The target is lactoylglutathione lyase.

Target sequence: MRILHTMLRVGDLEASVAFYTQVLGMTELRRKEYPEGRFTNVFVGFQPESEGAVLELTYNWDQSAYDLGDGYGHVALAVDDVYAACERIREKGGRITREPGPMKHGTTVLAFAQDPDGYKVELLGRD

Starting minibinder: MTLLDNFKLAFSEYWKNRGKGGISEEALRKLVELYKDWSLGLVAFALQTAARAVAEEEGLDPKEALEAARELAEEFKELKEKMEAQ

Folding the sequences together gives this model.
Amino acid sequence: MRILHTMLRVGDLEASVAFYTQVLGMTELRRKEYPEGRFTNVFVGFQPESEGAVLELTYNWDQSAYDLGDGYGHVALAVDDVYAACERIREKGGRITREPGPMKHGTTVLAFAQDPDGYKVELLGRD
Amino acid sequence: MTLLDNFKLAFSEYWKNRGKGGISEEALRKLVELYKDWSLGLVAFALQTAARAVAEEEGLDPKEALEAARELAEEFKELKEKMEAQ
Repeated sequence: MRILHTMLRVGDLEASVAFYTQVLGMTELRRKEYPEGRFTNVFVGFQPESEGAVLELTYNWDQSAYDLGDGYGHVALAVDDVYAACERIREKGGRITREPGPMKHGTTVLAFAQDPDGYKVELLGRD
Repeated sequence: MTLLDNFKLAFSEYWKNRGKGGISEEALRKLVELYKDWSLGLVAFALQTAARAVAEEEGLDPKEALEAARELAEEFKELKEKMEAQ
């Protein structure tokens, strides 16, 4: 068994696609509209779906915002240079919600960015 | 002048005049000229990011701020299309 994807409901599909592809450097892997259900799915990731877990962006055609609640945490991305990743995110209009820096009890550098709907993305450096 | 500052200024003008014409065509043209090479999705993302930041700084309703950002993104798209059709 393996994780295939995490699904995120998004209020503005093309804003989310731009964030995950143009800002974070993922690729759009597939896209399908389901008119009978009135939703669109887009899958994004760093590799083919057969090689690793990806994100599913689900756009319900009549919904522009979601209450994320207090139970959602984040999705984490491994990055080689967290400081450089944060600079690239800012250059594309993104926002860093926790500045890059080491963990309190270690040397691993991390930061947090925010996607268009408010989903947190952790940027986690390698030791 | 950061990149986010351009989008925050445009959002703030739109917000202050929401329901009263929003952003001036002159200000919107300047934004379109600065970001004409950006995809419309990336512009929408940047406007929504700016709206969240301004809403936090000024105590705006986050849902209303996000909706206003999407309205402004649509005006950006419409003006860009008009400028390209000429």

All structures and binding effects here are computational predictions, not experimental measurements.

Problem: What happens when p.Ala46Glu puts an acidic side chain into the binder's helix 3?

Solution: The predicted effect is strongly negative. Ala46 only grazes the target's Gly93, and with glutamate the binder can no longer be placed reliably. There is probably too little room for a longer, charged group so near the target's backbone. The starting design remains the incumbent, the best so far.

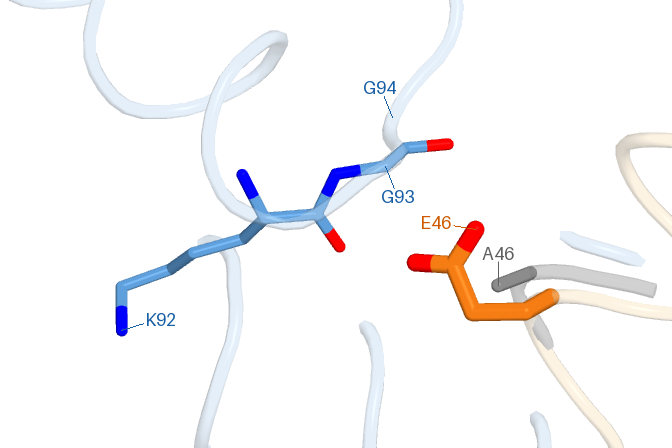
The p.Ala46Glu edit near target Lys92, Gly93 and Gly94, with the old side chain gray, the new one orange and target residues blue. Dashes in these pictures mark polar contacts in a single prediction; the discussion ignores those that don't recur across predictions.

Problem: Also in helix 3, how does the aromatic exchange p.Phe45Trp fare?

Solution: This candidate underperforms badly in silico and is dropped. Phe45 nestles into a largely nonpolar patch formed by the target's Ala15, Phe19, Val23, Gly93, Gly94 and Pro116. Tryptophan yields no dependable model of the complex, which suggests that its double ring is too large for the site.

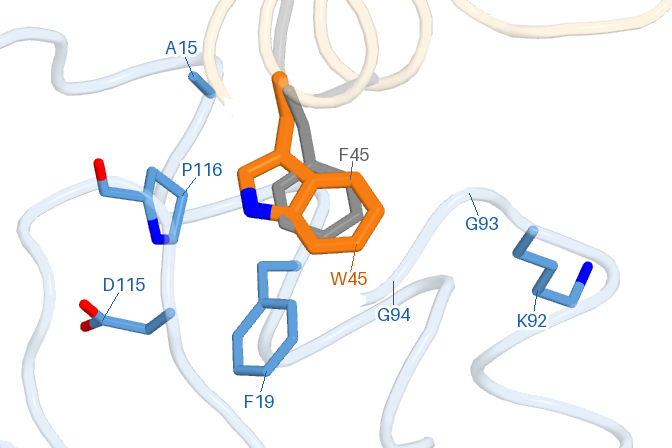
The p.Phe45Trp edit among target residues including Ala15, Phe19 and Pro116.

Problem: What does an aromatic ring do in helix 1, with p.Leu4Phe?

Solution: It is predicted to be tolerated, without benefit. Leucine and phenylalanine both just brush the target's Gly93, so the added bulk finds nothing new to cover. The incumbent stays.

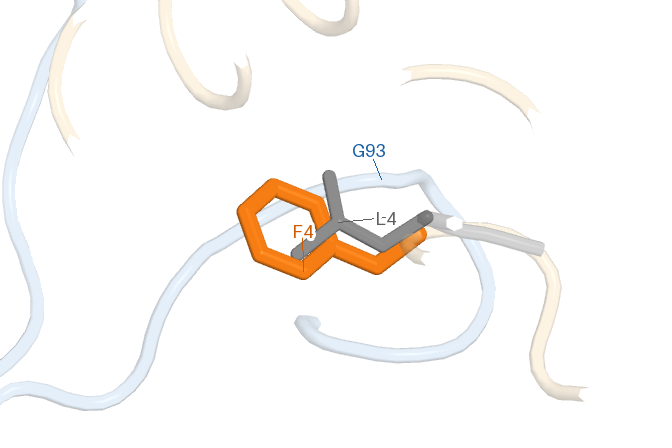
The p.Leu4Phe edit beside target Gly93.

Problem: How does helix 3 respond to the larger side chain of p.Ala53Tyr?

Solution: The predicted effect is neutral, and alanine is retained. Ala53 scarcely reaches the target's Arg95, whereas tyrosine lies against it, and the binder's Thr49 gains a hydrogen bond to the backbone of target Gly93. These additions bring no evident advantage.

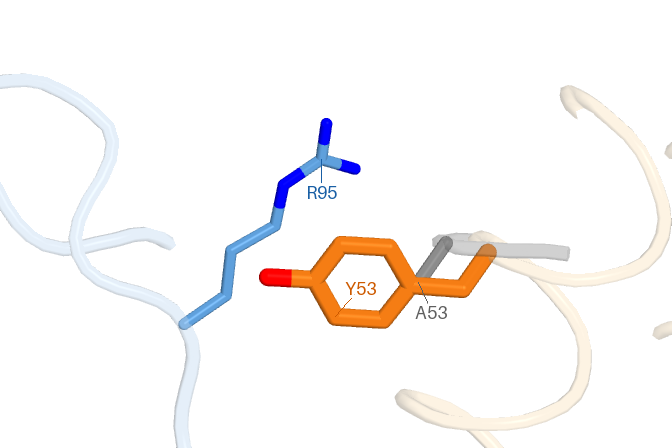
The p.Ala53Tyr edit beside target Arg95.

Problem: What if tyrosine goes earlier in that helix, with p.Gly41Tyr?

Solution: The candidate is predicted to bind much more weakly and is set aside. Gly41 lightly meets Glu14, Ala15 and Ala18 on a target helix. Tyrosine engages only Glu14, while the binder's Arg52 picks up target Gln114 and Gly118. Having no side chain, glycine may allow a close approach of the helices that a bulky ring obstructs.

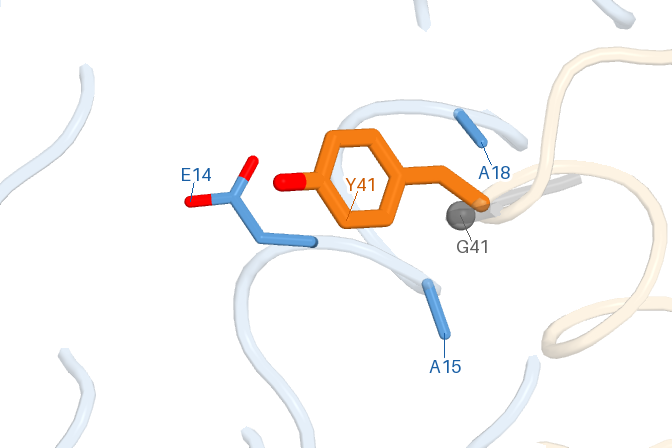
The p.Gly41Tyr edit facing target Glu14, Ala15 and Ala18.

Problem: What follows when p.Arg52Leu trades a charge for a nonpolar group in helix 3?

Solution: The candidate outperforms the starting design in silico and becomes the incumbent. Arg52 hydrogen-bonds to the backbone of target Pro116 and rests on Asp117; leucine settles against target Gln114. The binder's Ala44, Gln48 and Ala53 gain packing with target Ala15, Pro116 and Arg95, respectively, although hydrogen bonds from Gln48 to target Asp12 and from binder Arg70 to the backbone of target Ser64 disappear. A shorter, helix-friendly side chain plausibly lets helix 3 seat more snugly.

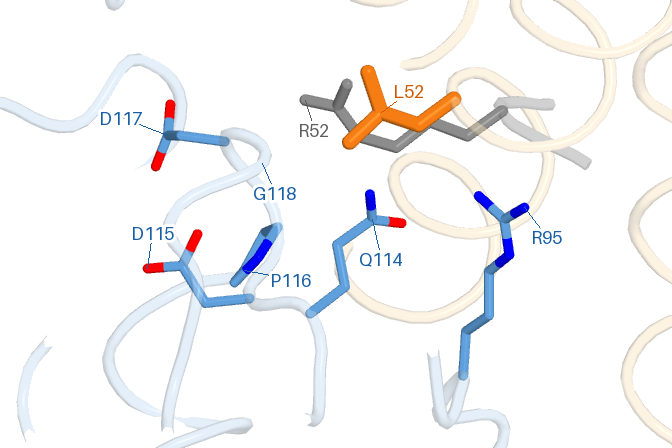
The p.Arg52Leu edit near target Arg95 and Gln114 through Gly118.

Problem: With Leu52 carried forward, what does p.Phe45Ile do in helix 3?

Solution: It is predicted to be severely damaging, so Phe45 stays. Isoleucine touches the target's Ala15, Ala18 and Phe19 but misses Val23, Gly93, Gly94 and Pro116, which the ring reaches. Hydrogen bonds gained by the binder's Gln48 and Thr49 do not compensate. Hydrophobicity alone seems insufficient: the side chain apparently must span from the target's helix to its loops.

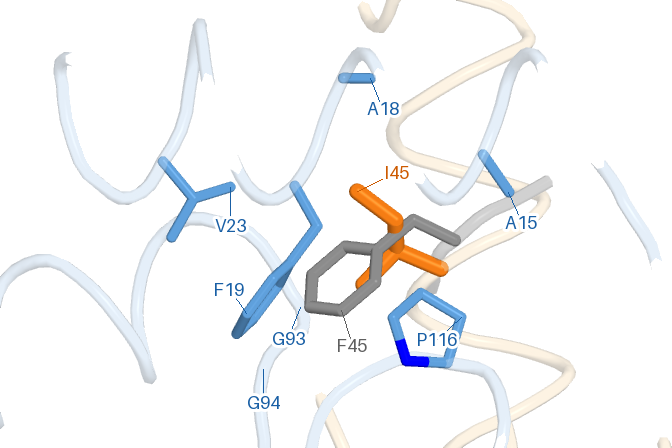
The p.Phe45Ile edit among target residues including Ala15, Ala18, Phe19 and Val23.

Problem: How does the loop before helix 3 take p.Ser39Pro?

Solution: The edit is computed to be highly unfavorable and is discarded. Serine's hydrogen bond to target Gln22 gives way to simple packing, and the binder's Leu42 and Ala44 lose their hold on target Lys92 and Ala15, respectively. Proline both removes a hydroxyl and restricts the backbone, and either could be responsible.

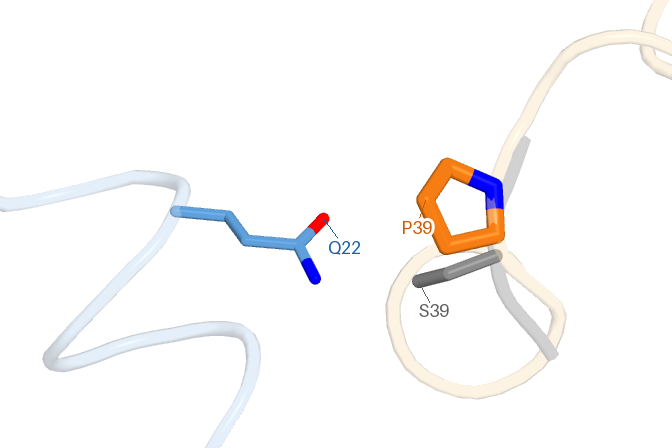
The p.Ser39Pro edit beside target Gln22.

Problem: Over in helix 4, what comes of p.Leu66Tyr?

Solution: The predicted effect is negative, and the incumbent stands. Leu66 leans on target Ala65. Tyrosine also reaches the target's Gly11, Ser64 and Asp117, with hydrogen bonds to Asp117 and the Asp12 backbone. Meanwhile, binder Ala44 parts from target Ala15, and Leu52 from target Gln114. The richer local contacts may come at the cost of how helix 3 sits.

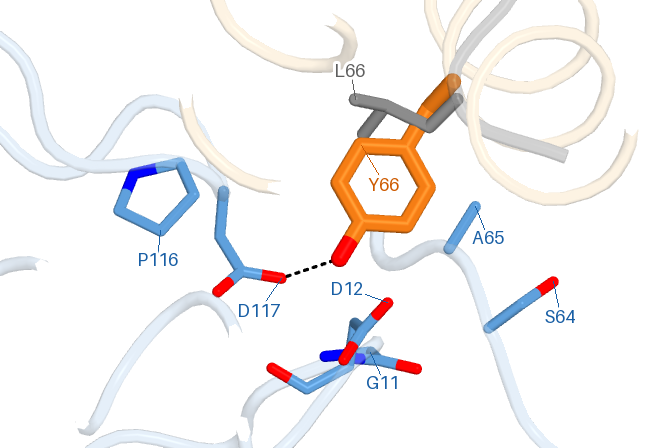
The p.Leu66Tyr edit near target residues including Asp12, Ala65 and Asp117.

Problem: And the same exchange in helix 3, p.Leu42Tyr?

Solution: Predicted binding is about unchanged, so leucine is kept. Packing against target Lys92 is replaced by a hydrogen bond to its backbone. The binder's Gln48 and Leu66 gain contacts while its Trp38, Ser39 and Ala44 lose theirs, and the changes appear to cancel.

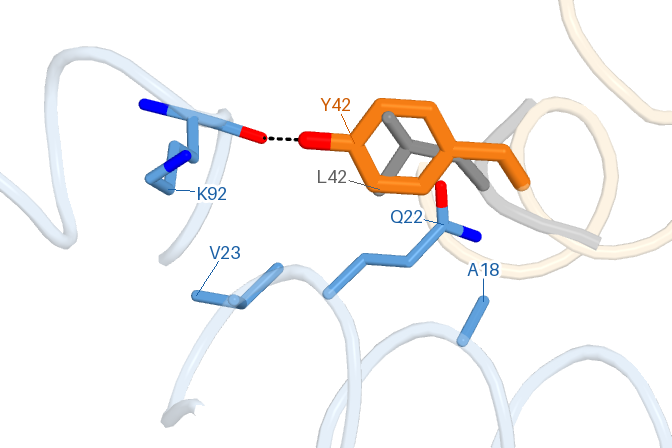
The p.Leu42Tyr edit near target Ala18, Gln22, Val23 and Lys92.

Problem: What is the effect of reversing a charge in helix 4 with p.Glu67Lys?

Solution: The candidate matches the incumbent in silico and does not replace it. Glu67 hydrogen-bonds to target Ser64, whereas lysine finds no lasting partner; separately, binder Lys63 comes to rest on target Asp67. The lost bond is probably minor or easily offset.

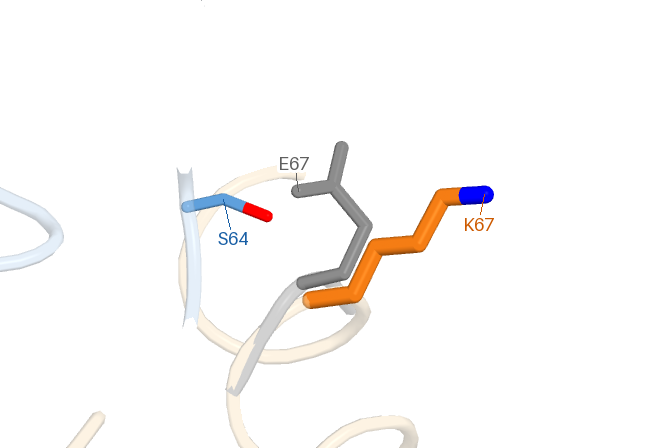
The p.Glu67Lys edit beside target Ser64.

Problem: What happens when p.Gln48Arg adds a positive charge to helix 3?

Solution: This candidate is predicted to bind more tightly and takes over as the incumbent. By this stage Gln48 simply lies against target Pro116. Arginine keeps that contact, extends to the target's Gly11 and Asp12, hydrogen-bonds to the backbones of Ser64 and Pro116, and forms a salt bridge with Asp117. Binder Arg70 gives up its packing with target Ser64. A long, cationic hydrogen-bond donor seems well matched to these acidic loops and their backbone carbonyls.

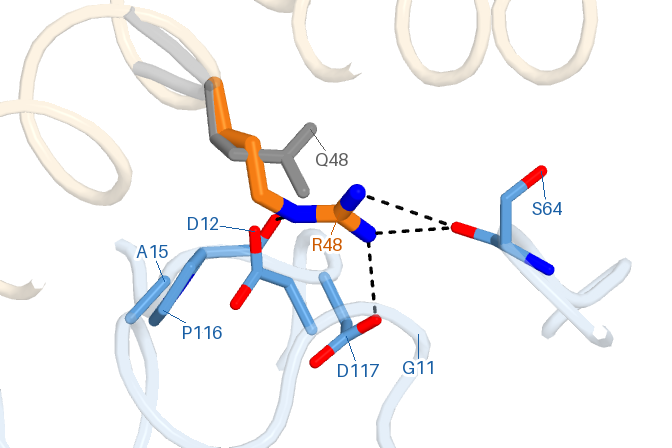
The p.Gln48Arg edit among target residues including Asp12, Ser64, Pro116 and Asp117.

Problem: With Arg48 and Leu52 in place, how does helix 3 handle p.Phe45Ala?

Solution: The predicted effect is sharply negative, and the incumbent holds. With the ring gone from between the target's helix and loops, no trustworthy bound arrangement emerges. A methyl group presumably leaves the site empty. Taken with tryptophan and isoleucine, this points to a need for phenylalanine's particular size and shape.

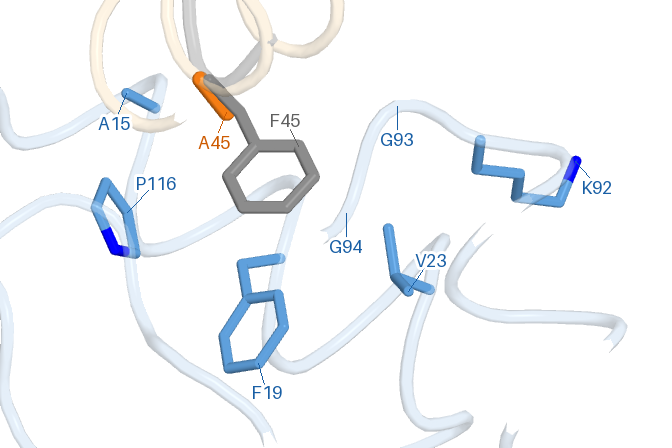
The p.Phe45Ala variant laid onto the earlier design's pose, near target residues including Phe19, Val23 and Pro116.

Problem: What does the charge reversal p.Lys16Glu do in helix 1?

Solution: It is computed to be neutral and is not adopted. Neither side chain makes persistent contact with the target, which likely explains the indifference.

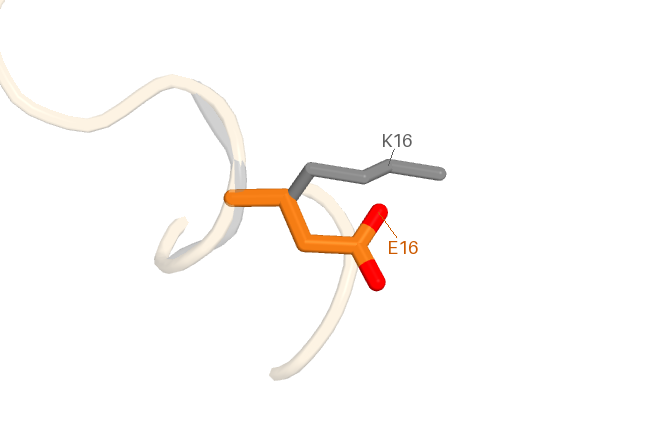
The p.Lys16Glu edit, with no target residue close enough to draw.

Problem: How does a polar replacement in helix 1, p.Leu4Gln, compare?

Solution: The edit is predicted to be tolerated, with no gain, leaving the incumbent in place. Leu4 now rests against target Arg95, while glutamine only skims target Gly93 and Gly94. Since phenylalanine is also neutral here, the position appears to contribute little.

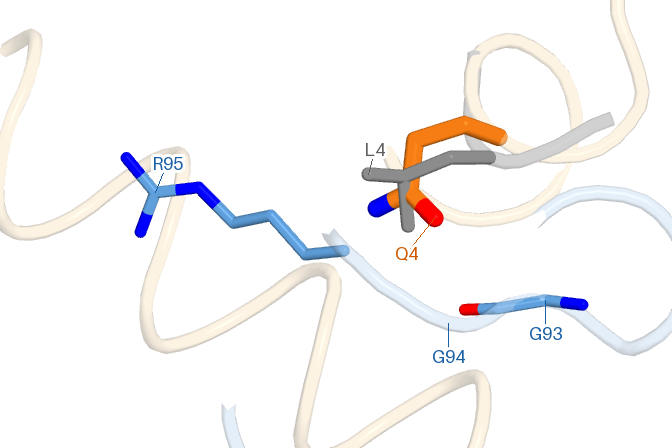
The p.Leu4Gln edit near target Gly93, Gly94 and Arg95.

Problem: One residue earlier in helix 1, what results from p.Leu3Trp?

Solution: The candidate underperforms in silico by a wide margin and is rejected. Leu3 sits against target Glu91; tryptophan instead meets Gly93 and hydrogen-bonds to the Arg90 backbone. The binder's Leu4, Trp38 and Thr49 lose their packing with target Arg95, Lys92 and Gly94, respectively. The large indole may wedge the binder away from this stretch.

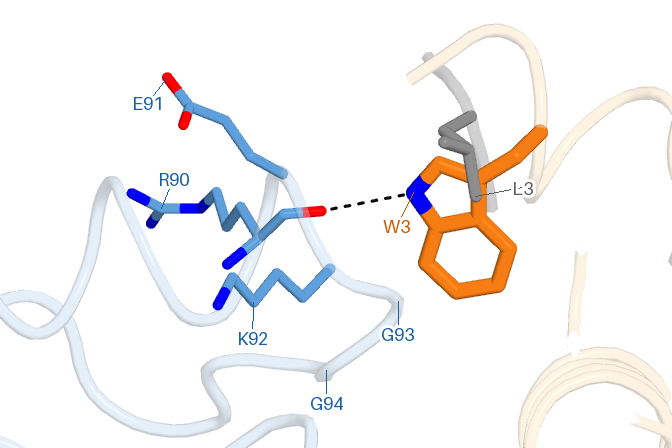
The p.Leu3Trp edit alongside target Arg90 through Gly94.

The best design overall carries p.Arg52Leu and p.Gln48Arg. It far outperforms the starting design in silico, and its interface is modelled with confidence.

Final sequence: MTLLDNFKLAFSEYWKNRGKGGISEEALRKLVELYKDWSLGLVAFALRTAALAVAEEEGLDPKEALEAARELAEEFKELKEKMEAQ

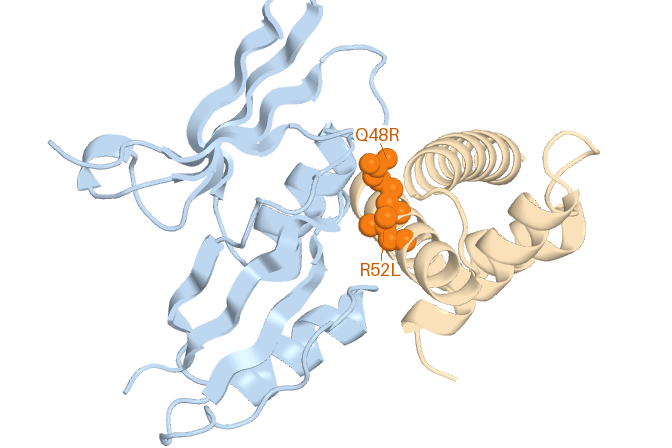
The final complex, with the target pale blue, the binder pale orange and the edited side chains, Arg48 and Leu52, as orange spheres.

The predictions favor an interface carried by the binder's helix 3. Position 45 wants phenylalanine, bridging the target's Ala15, Phe19 and Val23 to its Gly93, Gly94 and Pro116. Position 48 favors arginine, which reaches target Asp117 and nearby backbone, yet position 52 does better with compact, nonpolar leucine against target Gln114 and Asp117. Positive charge therefore seems to help only where the geometry suits it. Around this core, the predictions favor serine at binder position 39 facing target Gln22, small residues at 41 and 46, and leucine at 3 and 66. Binder positions 4, 16, 42, 53 and 67 accept the alternatives tried.

By the same predictions, a binder should avoid resizing Phe45, or placing proline at 39, glutamate at 46 or large aromatics at 3, 41 and 66. Even new hydrogen bonds can accompany weaker predicted binding when the surrounding packing is lost.